The surface that the binder covered on its target, a transglycosylase SLT domain-containing protein from Neisseriales, was formed by helices and adjoining loops, largely toward the C-terminal end of the sequence shown. The binder was a 113-residue nanobody, numbered here sequentially along its chain. All structures were computed, and every effect on binding is a prediction drawn from them, not a measurement.

Target sequence: MLKKLLQLLFIINISNSLAISVTNYSDEKPKSANYYTTSHSAPQKLKPGSACWSRAESRYGVPASLLVAIAKVESRFNPRALGKNDNGSYDIGLMQINSGWLKKLQQYNISENDLYDPCTNIMVGAWILSDNINRLGYNWNAVGAYNAKTISKREKYAKKVHKAIIELGYNN

Starting nanobody: QVQLQESGGGLVQPGGSLRLSCAASGTRYPIPLYGWYRQAPGKERELVASIMDGVSPIYAESVEGRFTISRDNVKNTLYLQMNSLKPEDTAMYYCRDLIRGSWGQGTQVTVSS

Predicted complex (target, then binder):
């Protein structure tokens, strides 16, 4: 998944239907080696510090602590979570990947069912967040854009993620 | 590794003001999140204020309205303006990188009663 997810090319962020002041697609694509095969490894831990979080950080340059905090806010670490939205879309798995991404993800050989795998879900979420950073800059607006369209909702979301980081970092 | 160096602590009378600084160096990081913590004698370390670029800061209730956190992104320096200081503000103050968990060495603030 990773090779096709970010080594591809021209991802338009569907979850950001509001004004995005700069739309730059990163040329730092996911490695074409696909998402690393999921069923060959030991069972993955979904707690802070799991190897999947660190792999996503290494792959996409987004901090593992931030990804863990987003997963806490989005699903409370439930890899089977399914959220429904007012516009008929739905959010899938640990990082609550919006179904609007499915058409693009299928181009990378990632199915809806694959998003229930925690490691795949984490890698896709990291890819989305890295794309937000490239388009919106090194700031918390990019974090807020993971979940929200308007500036005020982005700020509210970023504050939730901020509080989650504080709570999780208590354990160092 | 992020390196954090606080400065600006000292002795001050009640009602006085101090400005703390925290110089951050040692790594490029895509999304900075910094905070000020404090630890009074015999108490646990507590969050005082935290700042994220592009959003409003978060303050502990005990300091809201009196303390102001800010950041200079060009100098990569975090500030804490402390006004209307009280004896209960006496503590060692620490800067922290909340993303990586790194701490500074601390700077002492003493408010004499």
């Amino acid at each position: 998944m990773l090779k096709k997810l970010l080594q591809l090319l021209f991802i338009i962020n569907i979850s950001n239907s509001l004004a995005i002041s700069v739309t730059n697609y990163s040329d730092e694509k996911p490695k074409s080696a696909n998402y690393y095969t999921t069923s060959h490894s030991a069972p993955q831990k979904l707690k802070p510090g799991s190897a999947c979080w660190s792999r996503a950080e290494s792959r996409y340059g987004v901090p593992a602590s931030l990804l863990v905090a987003i997963a806490k806010v989005e699903s409370r670490f439930n890899p089977r979570a399914l959220g429904k939205n007012d516009n008929g879309s739905y959010d899938i798995g640990l990082m609550q990947i919006n179904s609007g991404w499915l058409k693009k993800l299928q181009q990378y050989n990632i199915s809806e069912n694959d998003l229930y795998d925690p490691c795949t879900n984490i890698m896709v979420g990291a890819w989305i967040l890295s794309d937000n950073i490239n388009r919106l800059g090194y700031n918390w607006n990019a974090v807020g854009a993971y979940n929200a369209k308007t500036i005020s909702k982005r700020e509210k979301y970023a504050k939730k993620v901020h509080k989650a980081i504080i709570e999780l970092g208590y354990n160092n | 590794q992020v390196q954090l160096q606080e400065s600006g602590g000292g002795l001050v009378q009640p009602g006085g003001s101090l400005r703390l600084s925290c110089a951050a160096s040692g790594t490029r990081y895509p999304i900075p999140l910094y905070g000020w913590y404090r630890q009074a004698p015999g108490k646990e370390r507590e969050l005082v204020a935290s700042i994220m670029d592009g959003v409003s800061p978060i303050y502990a209730e005990s300091v809201e309205g009196r303390f102001t956190i800010s950041r200079d992104n060009v100098k990569n320096t975090l500030y804490l303006q402390m006004n209307s200081l009280k004896p209960e503000d006496t503590a060692m103050y620490y800067c922290r990188d909340l993303i990586r968990g790194s701490w500074g060495q601390g700077t002492q603030v003493t408010v004499s009663s």

At the start, the binder's CDR1 lay against target residues including Tyr138 and Trp140, and CDR2 met the helix bearing His162. CDR3 reached the target's Pro63, Ser65, Trp140, Ile165, Ile166 and Gly169. Each step made one edit to the running best and was compared with it.

The first step put tryptophan in place of Asp53, a CDR2 residue that only grazed the target's Trp140. The edit was predicted to impair binding and was dropped. No reliable pose emerged, so it is only an inference that the large indole ring lacked room.

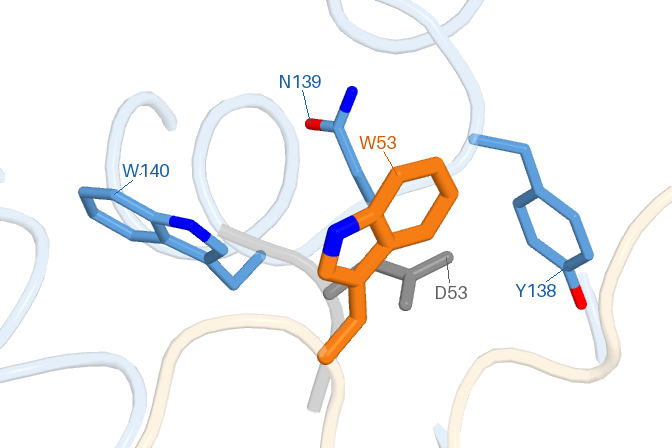
Tryptophan in place of Asp53 near target Tyr138, Asn139 and Trp140, with the old side chain gray, the new one orange and target residues blue. Only one of the repeated predictions is pictured each time, with dashes for its possible hydrogen bonds; the description keeps to bonds found in a majority of the models.

In CDR3, tryptophan was tried in place of Leu98, which rested on the target's Ile165 and Ile166. Computed binding went down, and leucine stayed. This variant could not be placed with confidence either; a broad, rigid ring may fit poorly against two branched aliphatic side chains.

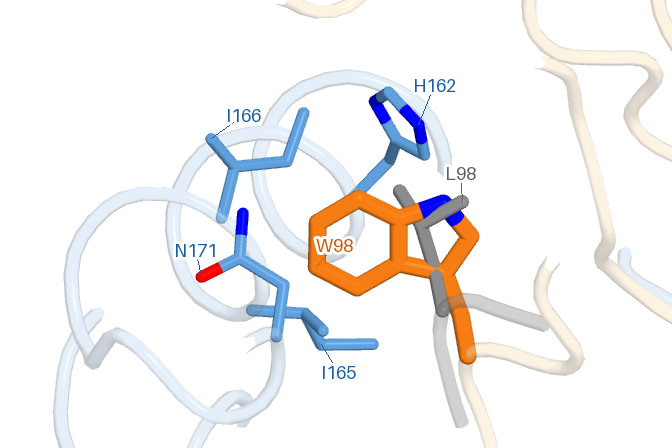
Tryptophan in place of Leu98, with target His162, Ile165, Ile166 and Asn171.

The next step put serine in place of Asp53, again at the edge of the target's Trp140. Predicted affinity increased, and this design became the running best. The pose shifted, but serine touched Trp140 as lightly as aspartate had, so contacts did not explain the gain. A small, uncharged residue may suit this spot better than either a carboxylate or a bulky ring.

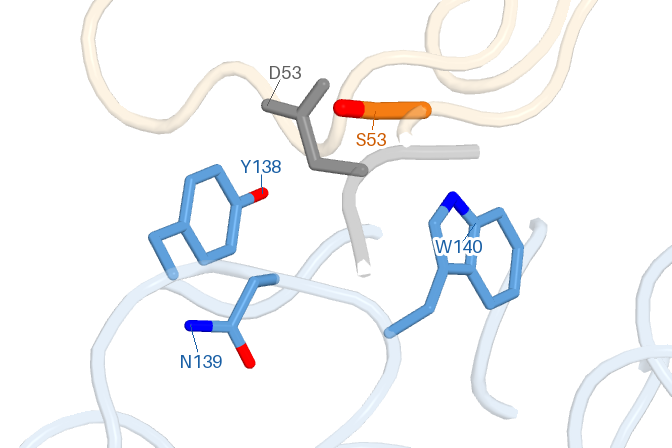
Serine in place of Asp53, with target Tyr138, Asn139 and Trp140.

Isoleucine was then put in place of Pro57, a CDR2 residue without steady target contact. The variant was expected to be a much stronger binder and was carried forward. Ile57 only brushed the target's His162, but the binder resettled: its Tyr29 met target Pro63, its Ile31 met Asn139, and its Ser56 took over from Met52 and Val55 against Lys159. Removing proline's backbone constraint probably mattered more than any direct packing by isoleucine.

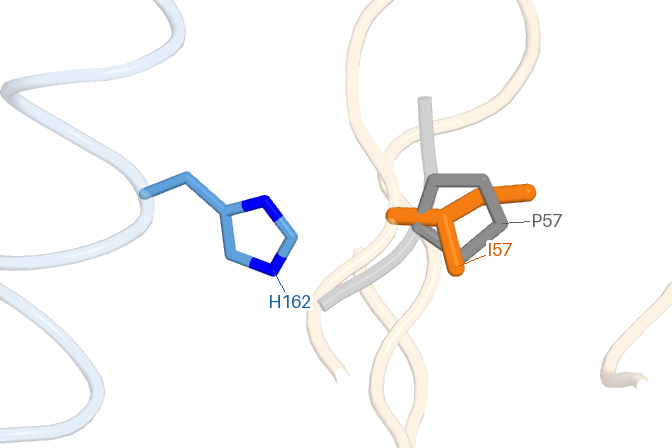
Isoleucine in place of Pro57 near target His162, with the old binder laid onto the new pose.

In CDR1, valine was tried in place of Leu33, which lay against the target's His162 and Ile165. Computed binding stayed about level, and the running best was retained. The shorter side chain reached only Ile165. As the pose moved, the binder's residues 32, 52 and 99 lost contacts with target Trp140, while Val55 gained one and Ser50 met Ile166, perhaps in compensation.

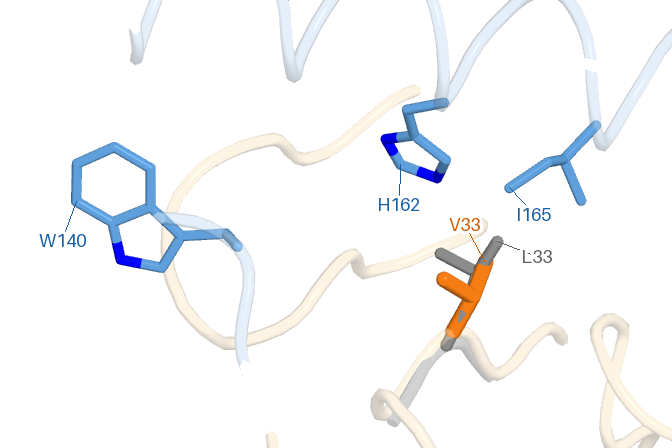
Valine in place of Leu33, with target Trp140, His162 and Ile165.

Another CDR1 edit put arginine in place of Gly26, which had no lasting contact with the target. Predicted affinity was essentially unchanged, so glycine remained. Arginine found no steady partner either, which suggested that this position lay outside the working interface.

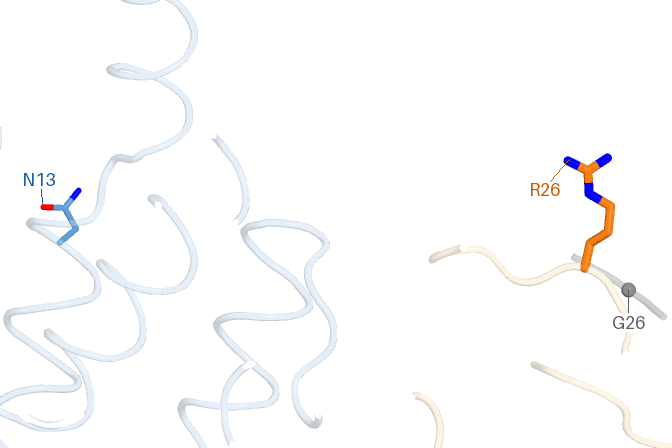
Arginine in place of Gly26, with target Asn13.

Leucine in place of Met52 altered a CDR2 residue nestled against the target's Trp140, Ala158 and His162. By the model, the variant was about as likely to bind, and it was not adopted. Leucine kept all three contacts despite a shift in pose. This patch seemed to accept either of two similarly sized hydrophobic side chains.

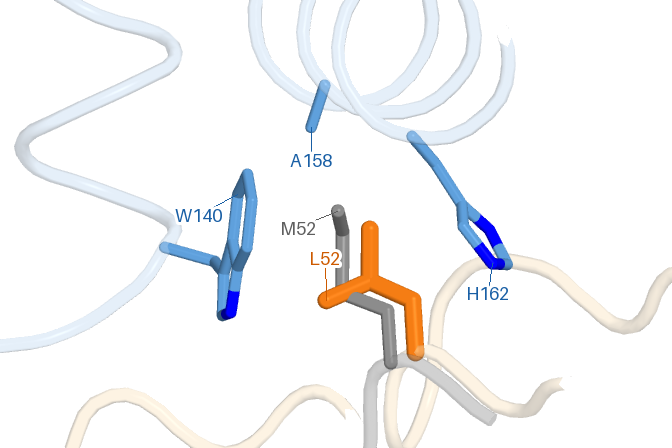
Leucine in place of Met52, with target Trp140, Ala158 and His162.

The following step put leucine in place of Tyr34, a CDR1 residue that did not steadily touch the target. It was predicted to leave binding much as it was, and tyrosine stayed. Leu34 also made no regular contact. The binder's Pro32 gained packing on target Tyr138 and Trp140 while residues 29 to 31 each lost a contact, an apparently even trade.

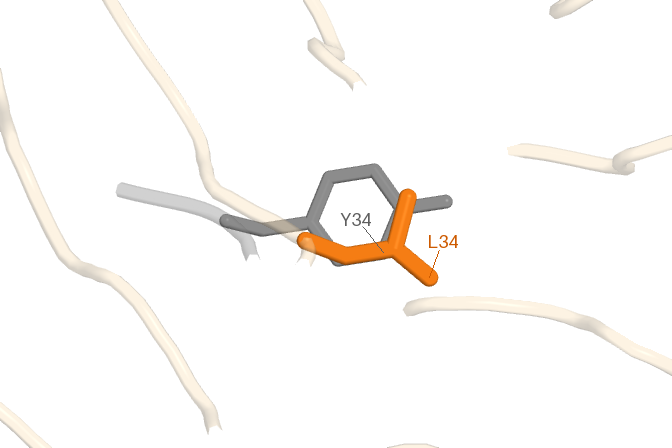
Leucine in place of Tyr34, with no target residue close enough to be drawn.

Histidine was tried in place of Ile31, the CDR1 residue spanning the target's Tyr138, Asn139 and Trp140. The result was expected to be a weaker binder and was discarded. His31 touched only Tyr138, and the changes in the shifted pose included loss of the backbone hydrogen bond from the binder's Pro32 to target Trp140. A flat, polar ring probably filled this largely aromatic site less well than isoleucine.

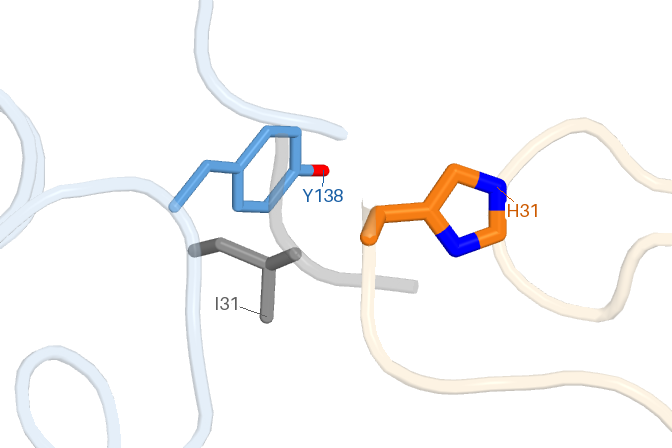
Histidine in place of Ile31 near target Tyr138, with the old binder laid onto the new pose.

In CDR2, threonine was put in place of Ser50, which formed a hydrogen bond with the target's His162. Predicted affinity decreased, so serine was kept. Threonine preserved the bond and added packing on His162 and Ile166, while the binder's Leu98 slipped off Ile166. The added contacts brought no benefit, perhaps because even one extra methyl group crowded the site.

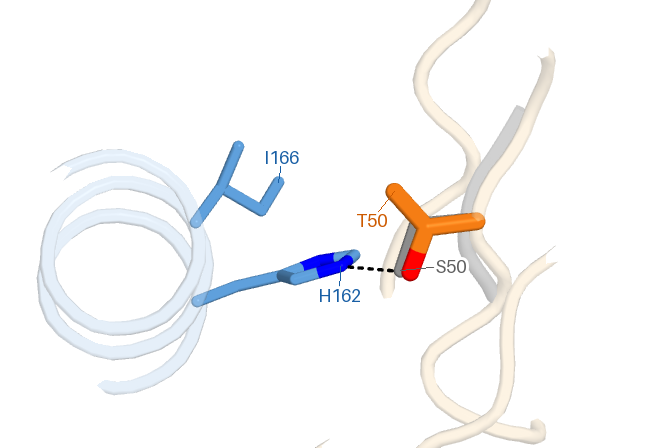
Threonine in place of Ser50, with target His162 and Ile166.

Aspartate in place of Leu98 revisited the CDR3 contact with the target's Ile165 and Ile166. By the model, this variant was less likely to bind, and it was set aside. Asp98 merely skimmed Ser65 and the two isoleucines, and framework residue Leu47 lost its contact with target Ile166. Together with the tryptophan result, this suggested that the patch preferred a medium aliphatic side chain to charge or bulk.

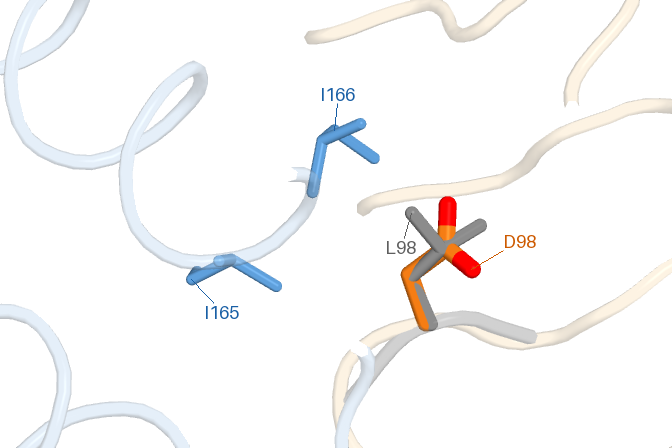
Aspartate in place of Leu98, with target Ile165 and Ile166.

Asparagine was next tried in place of Ser50, the hydrogen-bond partner of the target's His162. Computed binding went down sharply, and the running best stood. Asn50 made only slight contact with His162 and no hydrogen bond, and the binder's Leu47 left target Ile166 as the pose moved. Although polar, the longer amide probably could not reproduce the geometry of serine's hydroxyl.

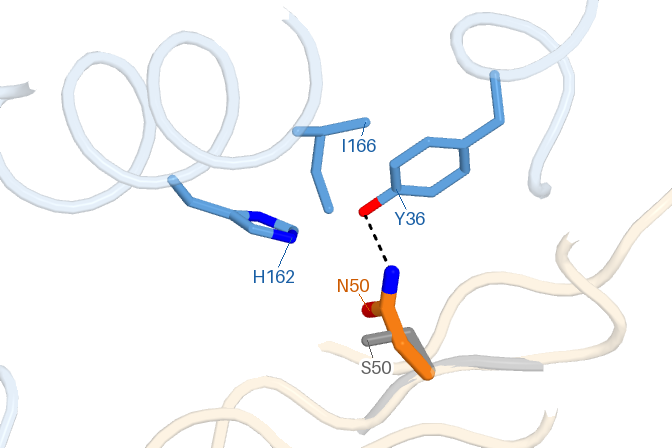
Asparagine in place of Ser50 near target Tyr36, His162 and Ile166, with the old binder laid onto the new pose.

Elsewhere in CDR2, tyrosine was put in place of Ser56, which touched the target's Lys159 and His162 and was hydrogen-bonded to the latter. The edit was predicted to impair binding greatly and was rejected. Tyrosine still lay against both residues, but the bond was gone and the CDR1 contacts were rearranged. Its hydroxyl, at the far end of a ring, was presumably too distant from the backbone to serve as serine's had.

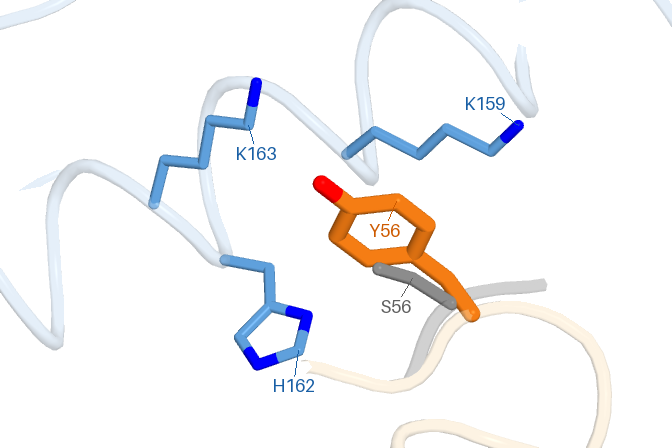
Tyrosine in place of Ser56 near target Lys159, His162 and Lys163, with the old binder laid onto the new pose.

Lysine in place of Ser50 again changed a residue hydrogen-bonded to the target's His162. The variant was expected to be a far weaker binder and was not kept. It yielded no dependable pose. A long, positively charged chain near target His162 and Lys163 may have been unwelcome, but size was the simplest reading of all three substitutions here, since each was larger than serine.

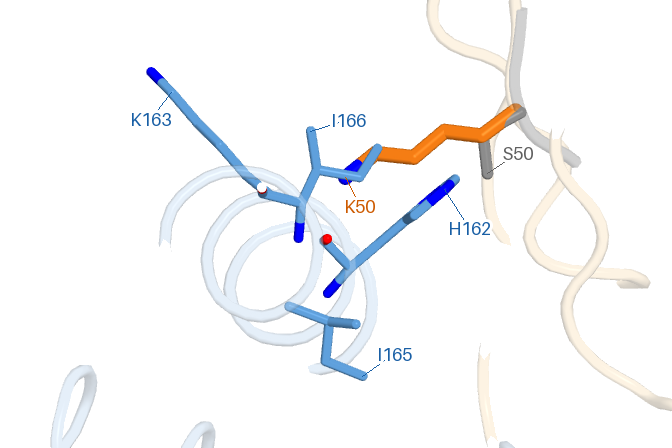
Lysine in place of Ser50 near target His162, Lys163, Ile165 and Ile166, with the variant laid onto the earlier design's pose.

Back in CDR1, glutamine was tried in place of Thr27, which had no steady partner on the target. Computed binding scarcely moved, and threonine remained. The pose shifted, but glutamine formed no lasting contact, so this polar exchange probably lay too far out to matter.

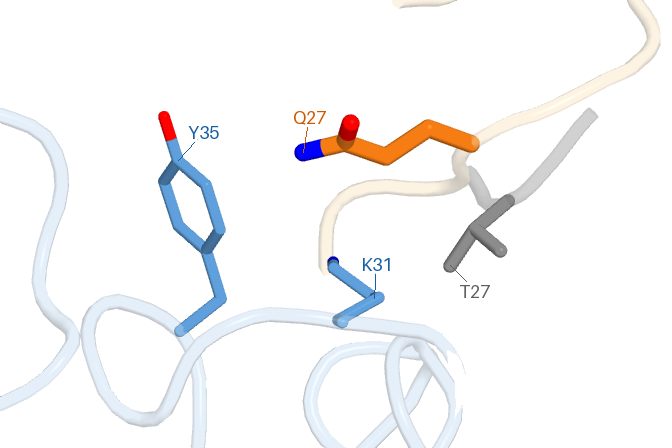
Glutamine in place of Thr27 near target Lys31 and Tyr35, with the old binder laid onto the new pose.

In CDR3, threonine was put in place of Ile99, which sat against the target's Pro63 and Trp140 and made a backbone hydrogen bond to Ser65. Predicted affinity decreased steeply, and isoleucine was retained. Thr99 kept the bond and the Pro63 contact but no longer reached Trp140. That contact had also vanished in the Leu33 step at no net cost, so placing a polar hydroxyl in a hydrophobic site was probably part of the penalty.

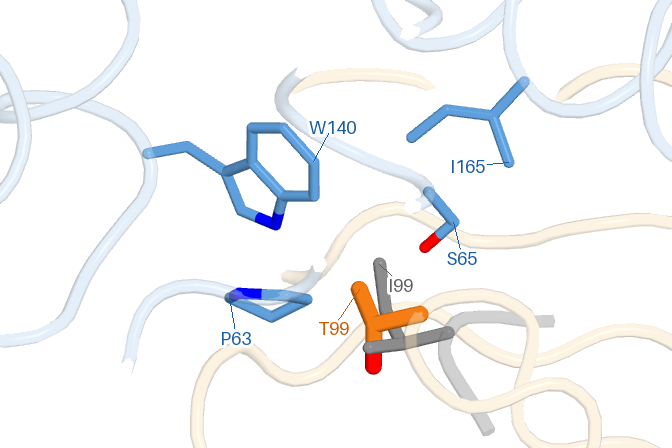
Threonine in place of Ile99, with target Pro63, Ser65, Trp140 and Ile165.

Asparagine was then tried in place of Pro32, the CDR1 residue whose backbone was hydrogen-bonded to the target's Trp140. The edit was predicted to improve binding, giving a new running best. Asn32 kept the same bond, and the binder's Leu98 lost target Ile166 as the pose shifted. The contacts did not account for the gain, though a less constrained backbone may have seated the loop more comfortably.

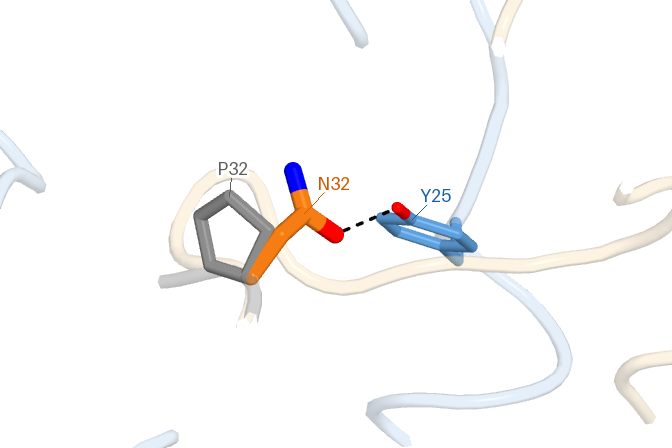
Asparagine in place of Pro32 near target Tyr25, with the old binder laid onto the new pose.

Methionine in place of Arg28 changed a CDR1 residue that lacked steady target contact. The variant was expected to be neither a stronger nor a weaker binder, and arginine stayed. Met28 found no regular partner. In the shifted pose, the binder's Arg96 formed a hydrogen bond to the backbone of target Gly169 and Leu98 regained Ile166, without net benefit.

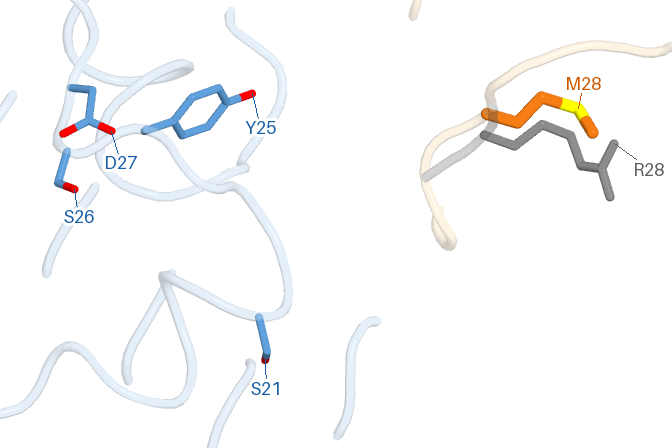
Methionine in place of Arg28, with target Ser21, Tyr25, Ser26 and Asp27.

The best design overall carried serine in place of Asp53, isoleucine in place of Pro57 and asparagine in place of Pro32. It was expected to be a much stronger binder than the starting nanobody, and its interface was modeled with confidence.

Final nanobody: QVQLQESGGGLVQPGGSLRLSCAASGTRYPINLYGWYRQAPGKERELVASIMSGVSIIYAESVEGRFTISRDNVKNTLYLQMNSLKPEDTAMYYCRDLIRGSWGQGTQVTVSS

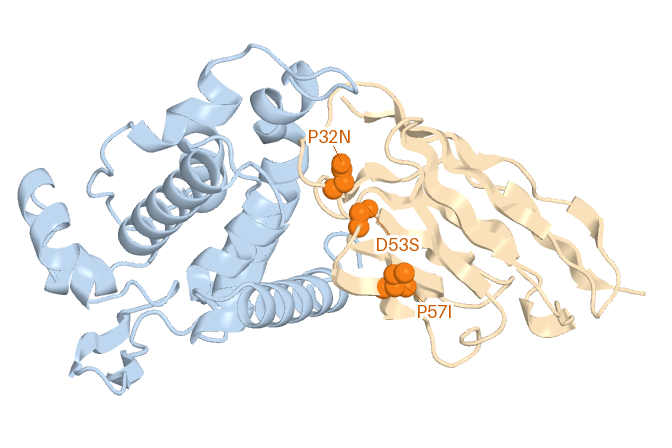
The whole final complex, with the target pale blue, the binder pale orange and the side chains that differ from the start as orange spheres.

The predictions favored a binder that surrounded the target's Trp140 with hydrophobic side chains and offered small hydroxyl groups to its His162. On the binder, this meant isoleucine at 31 and 99, methionine or leucine at 52, and serine at both 50 and 56. Leucine at 98 and leucine or valine at 33 suited target Ile165, while the binder's Leu47 and Ile58, which were never varied, covered Ile166. Backbone hydrogen bonds from binder positions 32 and 99 to target Trp140 and Ser65 completed the core.

At the margins, the models preferred serine at binder position 53, and isoleucine at 57 and asparagine at 32 over proline, although none of these added a substantial contact of its own. The edits tried at 26, 27, 28 and 34 made little difference. The predictions argued against anything larger than serine at 50, tyrosine at 56, tryptophan at 53 or 98, and polar or charged replacements for the aliphatic residues at 31, 98 and 99.